Designing a minibinder against a DUF4738 domain-containing protein

A tyrosine at the very end of the target chain marks the site we are working on, alongside strands that mix hydrophobic and acidic side chains. The target is a DUF4738 domain-containing protein from Prevotellaceae, possibly just one domain of it. All structures and outcomes here are computed rather than measured, so experiments could tell a different story.

Target sequence: MKNHNGDVLKLVKSMEPDKEKAFKIEKPQLPIVTHDLKKDTVVVYNSVRYHCYIAVNPTTYKVIKYSYNDDGVKVESVYYDNIIHISVFNGTKKLYSRDFNKRMYSRFVPDGFLSQAILSNIEFDSVDSKGFHFNTIICVPDGASCYLLDTRISFDGKMSMELIEY

Starting binder, 82 residues: QRRRIFDVDERELRRFVRQLARARGDPRGAKRLAQRILRRIRRLRGENRRAARLYIFILMRLLQRGRKNDAARELLRQLRRF

A model of the two together, with the target as the first chain:
């Protein structure tokens, strides 16, 4: 855990495996991150060098997931949402900088799903004539149901969003 | 038929992670398992690049939450390079 960006107590494992036989409420636990929390991607397009910075910042906003364990006992699991920063630079010139939360995608993600989902990740995908494309992943926490969006940053710093269908 | 929500077969991925954990102490078997899932990912990437990224994301999460061994750690390193 690094000082400036790692001063936050990253993960306090407060989960006490419950011994109760009926319904269980698991203690809150921080999300498991599958990628680096901060990433700097160097991209060259038309002989110009860019940096795409992404920073995943866990928050205290809770999402509760209800499930059944192997014994058929109903459990509540608490997960925390994220705010994810995207910035794009050409040298010292800042072309774009903004923090993203899941609610910014509400035009594309139904409220019923969004209220039970977290902003799971944003990753750089590609660069083309329309700008820098990022994959935004919004999932039920600790689950496999997800919405996928293209978050695009143009070379003049304008952001757009598009739902990815398959 | 187009779909707006992706549903990765989580049971299949959980089964794979369990198989990889059981291959502890069998490096050649663990390598064969890892190569099988990597081949599936390469195939999926050829068909739908964005779906492959989601598949990788879910698999990495399961590997990190599952019982860790050398084979799982190596597969995680390889997945990060995709």
């Amino acid at each position: 855990m690094k000082n400036h960006n790692g001063d936050v107590l990253k993960l306090v494992k407060s989960m006490e495996p419950d011994k109760e036989k009926a319904f269980k409420i698991e203690k809150p636990q921080l999300p498991i991150v599958t990628h680096d929390l901060k990433k700097d991607t160097v991209v060259v397009y038309n002989s110009v060098r860019y940096h795409c910075y992404i920073a995943v910042n866990p928050t205290t906003y809770k999402v509760i997931k209800y499930s059944y364990n192997d014994d058929g006992v109903k459990v509540e699991s608490v997960y925390y949402d994220n705010i994810i920063h995207i910035s794009v630079f050409n040298g010292t010139k800042k072309l774009y900088s903004r923090d993203f939360n899941k609610r910014m995608y509400s035009r594309f993600v139904p409220d019923g799903f969004l209220s039970q989902a977290i902003l799971s990740n944003i990753e750089f995908d590609s660069v083309d004539s329309k700008g820098f494309h990022f994959n935004t992943i919004i999932c039920v926490p600790d689950g496999a149901s997800c919405y996928l969006l293209d978050t695009r940053i143009s070379f003049d710093g304008k952001m757009s969003m598009e739902l990815i269908e398959y | 038929q187009r779909r707006r929500i992706f549903d990765v077969d989580e049971r299949e991925l959980r089964r794979f992670v369990r198989q990889l954990a059981r291959a502890r102490g069998d490096p050649r078997g663990a390598k064969r398992l890892a190569q099988r899932i990597l081949r599936r990912i390469r195939r999926l990437r050829g068909e739908n690049r964005r779906a492959a990224r989601l598949y990788i994301f879910i698999l990495m999460r399961l590997l990190q939450r599952g019982r860790k061994n050398d084979a799982a750690r190596e597969l995680l390193r390889q997945l990060r390079r995709f």

That tyrosine is Y166. The binder's N-terminal loop lies against it and makes backbone hydrogen bonds to target Y166, C146 and A144. The binder's third helix crosses target I137 and sets arginines opposite the acids E123, D125 and D142. Each trial makes one substitution in the current lead, which is initially the starting binder.

1. Binder R53, in helix 3, forms a salt bridge with target E123. What would you expect from R53Y? Prediction: expect weaker binding. The tyrosine hydrogen-bonds to target N121 and touches E123, N135, I137 and L148, but the pose shifts, and binder D7 and V8 lose their hydrogen bonds to the target. The ring's contacts apparently cannot repay the lost charge pair and the disturbed loop. We keep R53.

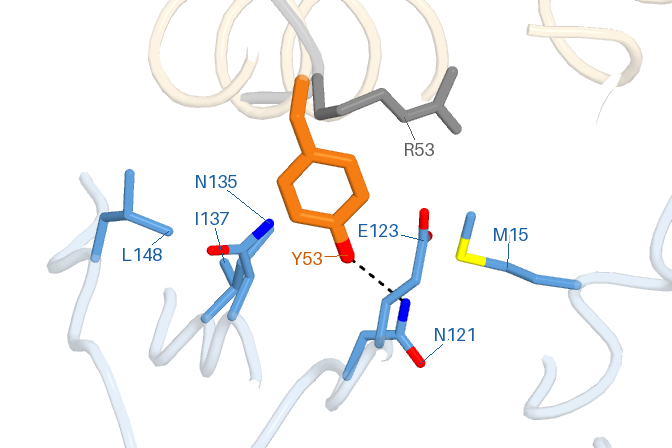
R53Y near target N121, E123, N135, I137 and L148, with the old binder laid onto the new pose, the old side chain gray, the new one orange and target residues blue. Only one of the repeated predictions is pictured each time, with dashes for its possible hydrogen bonds; the discussion ignores those that don't recur across predictions.

2. Binder L62, also in helix 3, has no lasting contact with the target. Is L62R a better binder, a worse one, or equivalent? Prediction: a better binder. The arginine forms a salt bridge with target D142. The pose shifts, binder R80 pairs with target D36, and binder R61 gives up contacts with D142 and G143. The two new charge pairs plausibly explain the gain. This variant becomes the current lead.

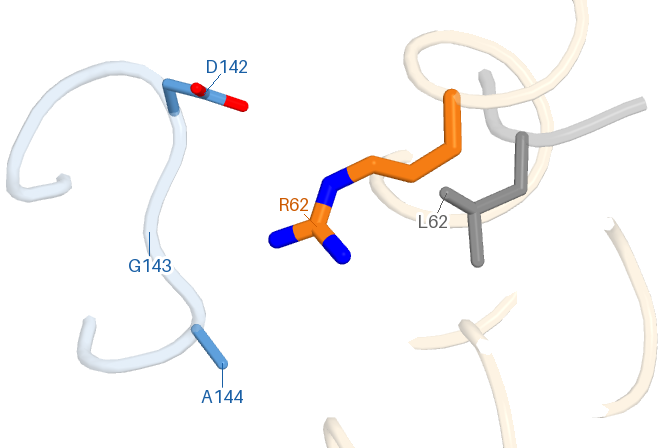
L62R beside target D142, G143 and A144.

3. Binder R2, in the N-terminal loop, rests against target E165. True or false: R2M weakens binding. Prediction: false, its modelled binding barely shifts. Methionine touches both E165 and Y166, and binder Q64 gains a hydrogen bond to target D36. The arginine has no salt bridge to lose, which may be why a long neutral chain serves equally well. The current lead stands.

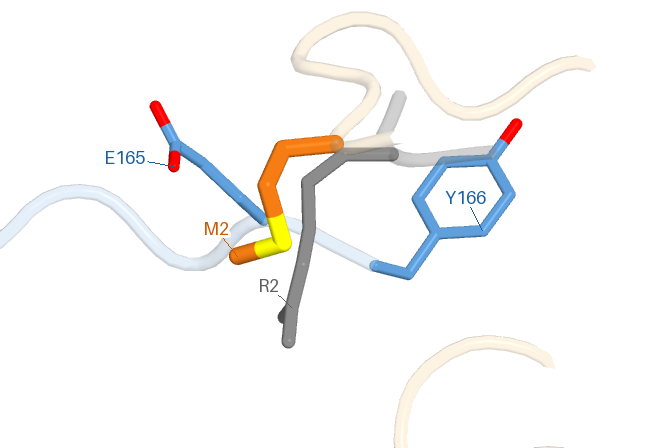
R2M beside target E165 and Y166.

4. Binder Q64, in helix 3, only grazes target V33 and D36. Where does Q64H land relative to the current lead? Prediction: far below it. Histidine settles against V33 and a few contacts appear elsewhere, but in the binder's loop R2 leaves target E165, I5 loses its hydrogen bond to Y166, and F6 leaves I164. A rigid ring here may unsettle that distant loop, though the local contacts do not show how. Q64 stays.

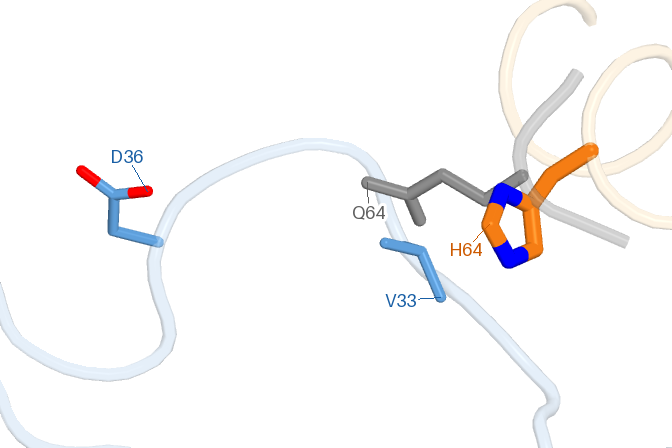
Q64H beside target V33 and D36.

5. Binder R80, in helix 4, hydrogen-bonds to target H35 and forms a salt bridge with D36. True or false: R80L would boost affinity. Prediction: false, computed affinity drops sharply. Leucine makes no persistent contact, the pose moves, and binder F6 comes away from target L148 and I164, despite some gains elsewhere. A short, uncharged side chain cannot replace these polar links, which seem to help hold the whole binder in position. We keep R80.

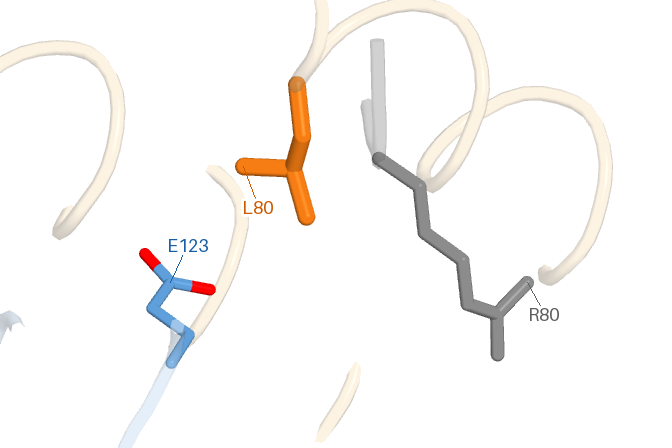
R80L with target E123 drawn and the old binder laid onto the new pose.

6. Binder R61, in helix 3, has no stable target contact in the current lead. If R61K were built, would it beat that design? Prediction: most likely, yes. Lysine has no stable contact either, and the one addition is a hydrogen bond from binder Q64 to target D36. That bond also appears with R2M, without benefit, so the contacts do not really explain the gain. K61 joins R62 in the current lead.

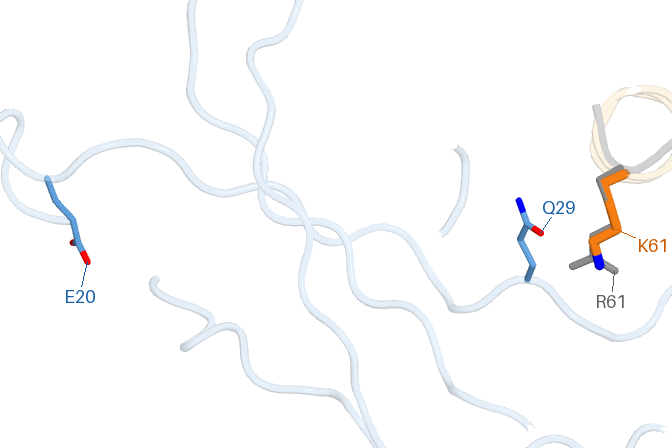
R61K with target E20 and Q29.

7. Binder A51, in helix 3, makes no regular contact with the target. What would you expect from A51Y? Prediction: expect much weaker binding. The tyrosine touches target P31, but the binder now sits in a different pose. Position 51 is next to R50 and about a turn from L54, both interface residues, so a bulky ring probably cannot fit the original arrangement. Alanine stays.

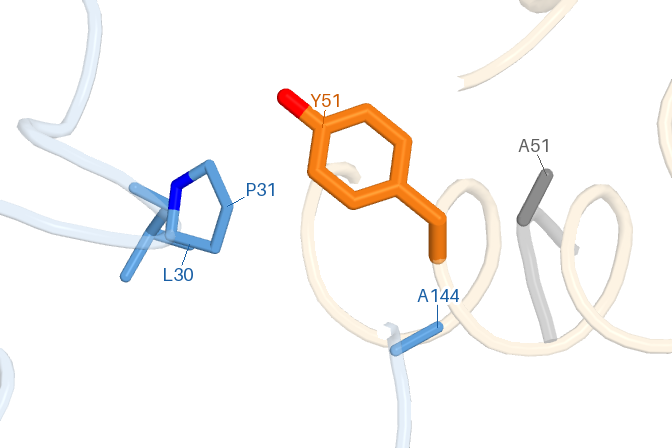
A51Y with target L30, P31 and A144, the old binder laid onto the new pose.

8. Binder F57, in helix 3, lies across target S120, N121 and I137. How do you rate F57H: better, worse, or equivalent? Prediction: a worse binder. Histidine touches the same residues and adds a hydrogen bond to S120, while binder L54 loses contact with I137. The smaller, more polar ring probably covers this hydrophobic spot less well, and the hydrogen bond does not appear to compensate. We keep F57.

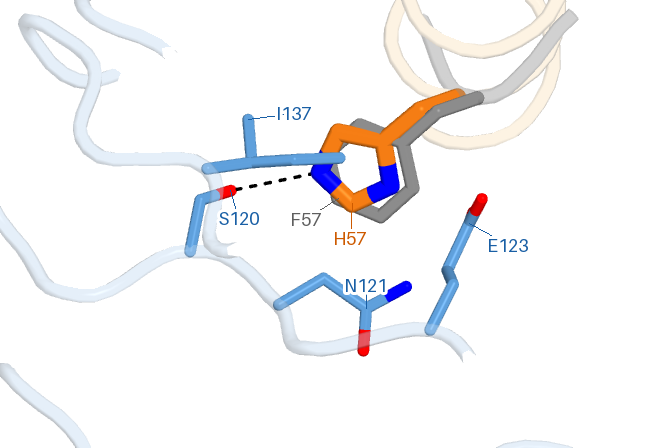
F57H among target S120, N121, E123 and I137.

9. Binder R4, in the N-terminal loop, contacts target L163 and forms a salt bridge with E165. True or false: R4H makes a weaker binder. Prediction: true, it is expected to bind less well. Histidine keeps both neighbors and reaches Y147 too, but the salt bridge becomes a hydrogen bond. Histidine is mostly uncharged at neutral pH, so it is likely a poorer partner for glutamate. R4 stays.

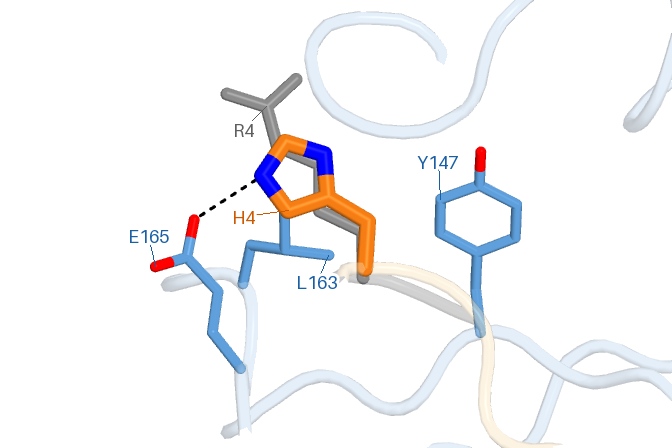
R4H beside target Y147, L163 and E165.

10. Binder D7, further along the loop, hydrogen-bonds to target S145. Where does D7V fall against the current lead? Prediction: on par. Valine loses that bond and just brushes A144, S145 and Y166, while binder R80 gains a hydrogen bond to target H35. The bond to S145 seems dispensable, or its loss is offset. The substitution is not carried forward.

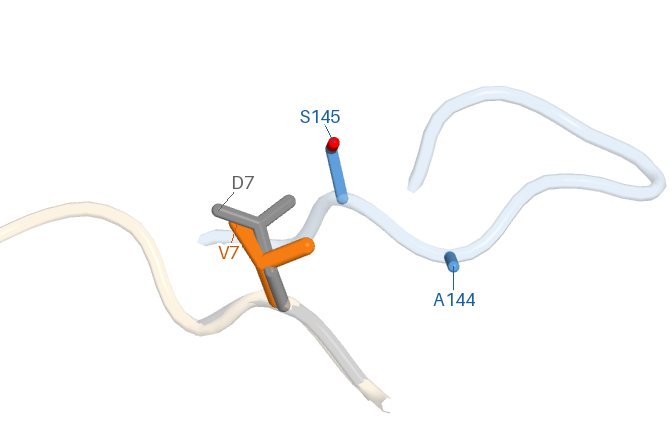
D7V beside target A144 and S145.

11. Binder R3 lies against target Y166, and their backbones share a hydrogen bond. True or false: R3N would raise affinity. Prediction: false, modelled affinity stays level. Asparagine preserves both contacts and adds another hydrogen bond to the Y166 backbone. This position probably works mainly through its main chain, which either residue supplies. The current lead is unchanged.

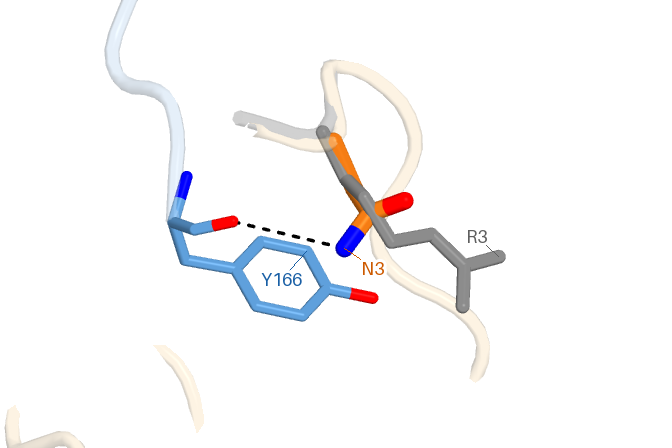
R3N beside target Y166.

12. Binder E10, in helix 1, touches target A144. Would an E10R variant outdo the current lead? Prediction: probably not, they would be even. Arginine touches A144 as well and forms no salt bridge, although target D142 is in the neighborhood. Reversing a charge seems to achieve little when the new side chain finds no partner. E10 stays.

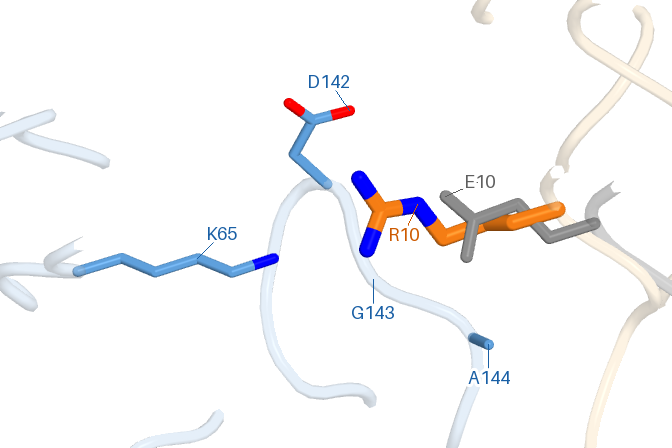
E10R with target K65, D142, G143 and A144.

13. Binder R65, in helix 3, shares target D142 with binder R62, each forming a salt bridge. What would you expect from R65Y? Prediction: expect weaker binding. Tyrosine loses the salt bridge and makes only glancing contact with target I32. The acidic loop apparently benefits from a second positive partner even with R62 present. We keep R65.

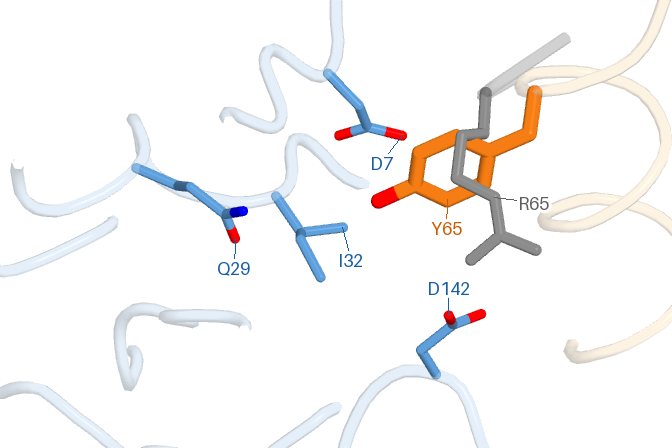
R65Y with target Q29, I32 and D142.

14. Binder N48, in the loop before helix 3, makes only faint contact with target Y166. Is N48Y better, worse, or equivalent? Prediction: a far worse binder. No reliable pose emerges, so there are no new contacts to interpret. A large ring might crowd the target's C-terminus or disrupt a turn that suits asparagine, but both ideas are conjecture. N48 stays.

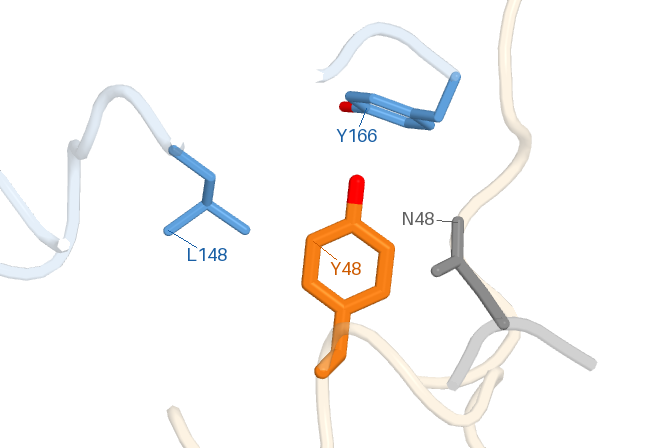
N48Y near target L148 and Y166, with the variant laid onto the earlier design's pose.

15. Binder F6 makes a backbone hydrogen bond with target C146 and nestles its ring among L148, I164 and Y166. True or false: F6L weakens binding. Prediction: true, computed binding becomes much weaker. Leucine retains the backbone bond and the contacts with L148 and Y166, but no longer reaches I164. Being hydrophobic is apparently not enough, and the hollow seems to need the size and flat shape of the ring. We keep F6.

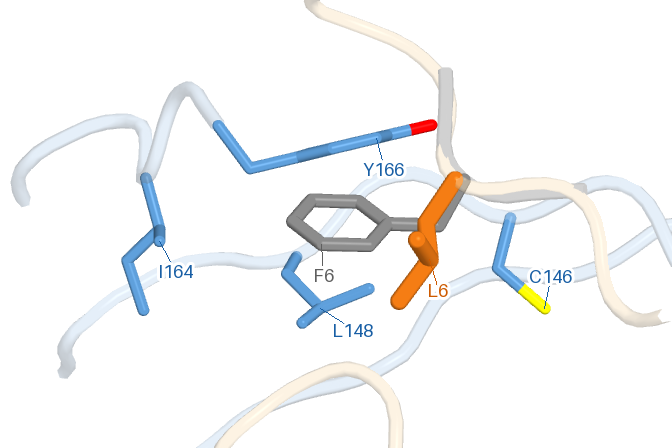
F6L among target C146, L148, I164 and Y166.

16. Binder F6 thus still sits against target L148, I164 and Y166, its backbone bonded to C146. Where does F6K land relative to the current lead? Prediction: far below it. The variant has no dependable pose. Like leucine, lysine lacks a ring to fill the space, and it would also bring a charge into hydrophobic surroundings, which is probably costly. F6 stays.

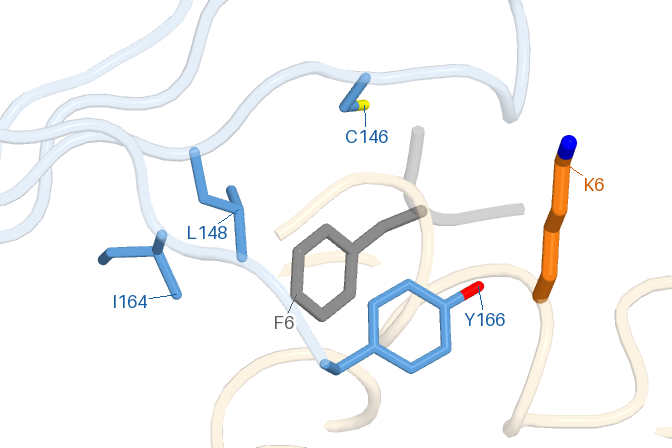
F6K among target C146, L148, I164 and Y166, with the variant laid onto the earlier design's pose.

The best design overall is the one from trial 6, carrying L62R and R61K. It is predicted to bind far better than the starting binder, and its modelled interface is a confident one.

Final binder: QRRRIFDVDERELRRFVRQLARARGDPRGAKRLAQRILRRIRRLRGENRRAARLYIFILMKRLQRGRKNDAARELLRQLRRF

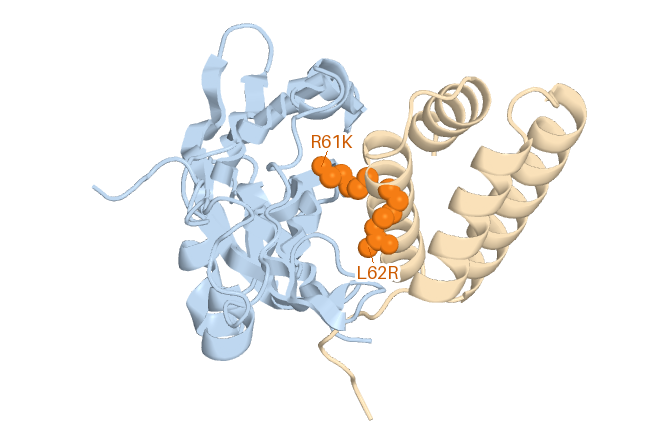
The whole final complex, with the target pale blue, the binder pale orange and the side chains that differ from the start as orange spheres.

So what does this target want from a binder? The predictions favor a loop whose backbone bonds to target A144, C146 and Y166, with phenylalanine at binder position 6 filling the space among L148, I164 and Y166. They favor a second phenylalanine at 57, next to L54, over target I137. Around these hydrophobic contacts they favor arginines facing acids: binder R4 with target E165, R53 with E123, R62 and R65 with D142, and R80 with D36. Binder R49 and R50 also pair with target D125, though neither is tested. Lysine is preferred to arginine at 61, for unclear reasons.

Binder positions 2, 3, 7 and 10 each tolerate the one substitution tried, without gain. The predictions argue against trading a salt bridge for a neutral side chain, against smaller or more polar replacements for either interface phenylalanine, and against adding rings at 48, 51 or 64, where slight or absent contact does not imply spare room.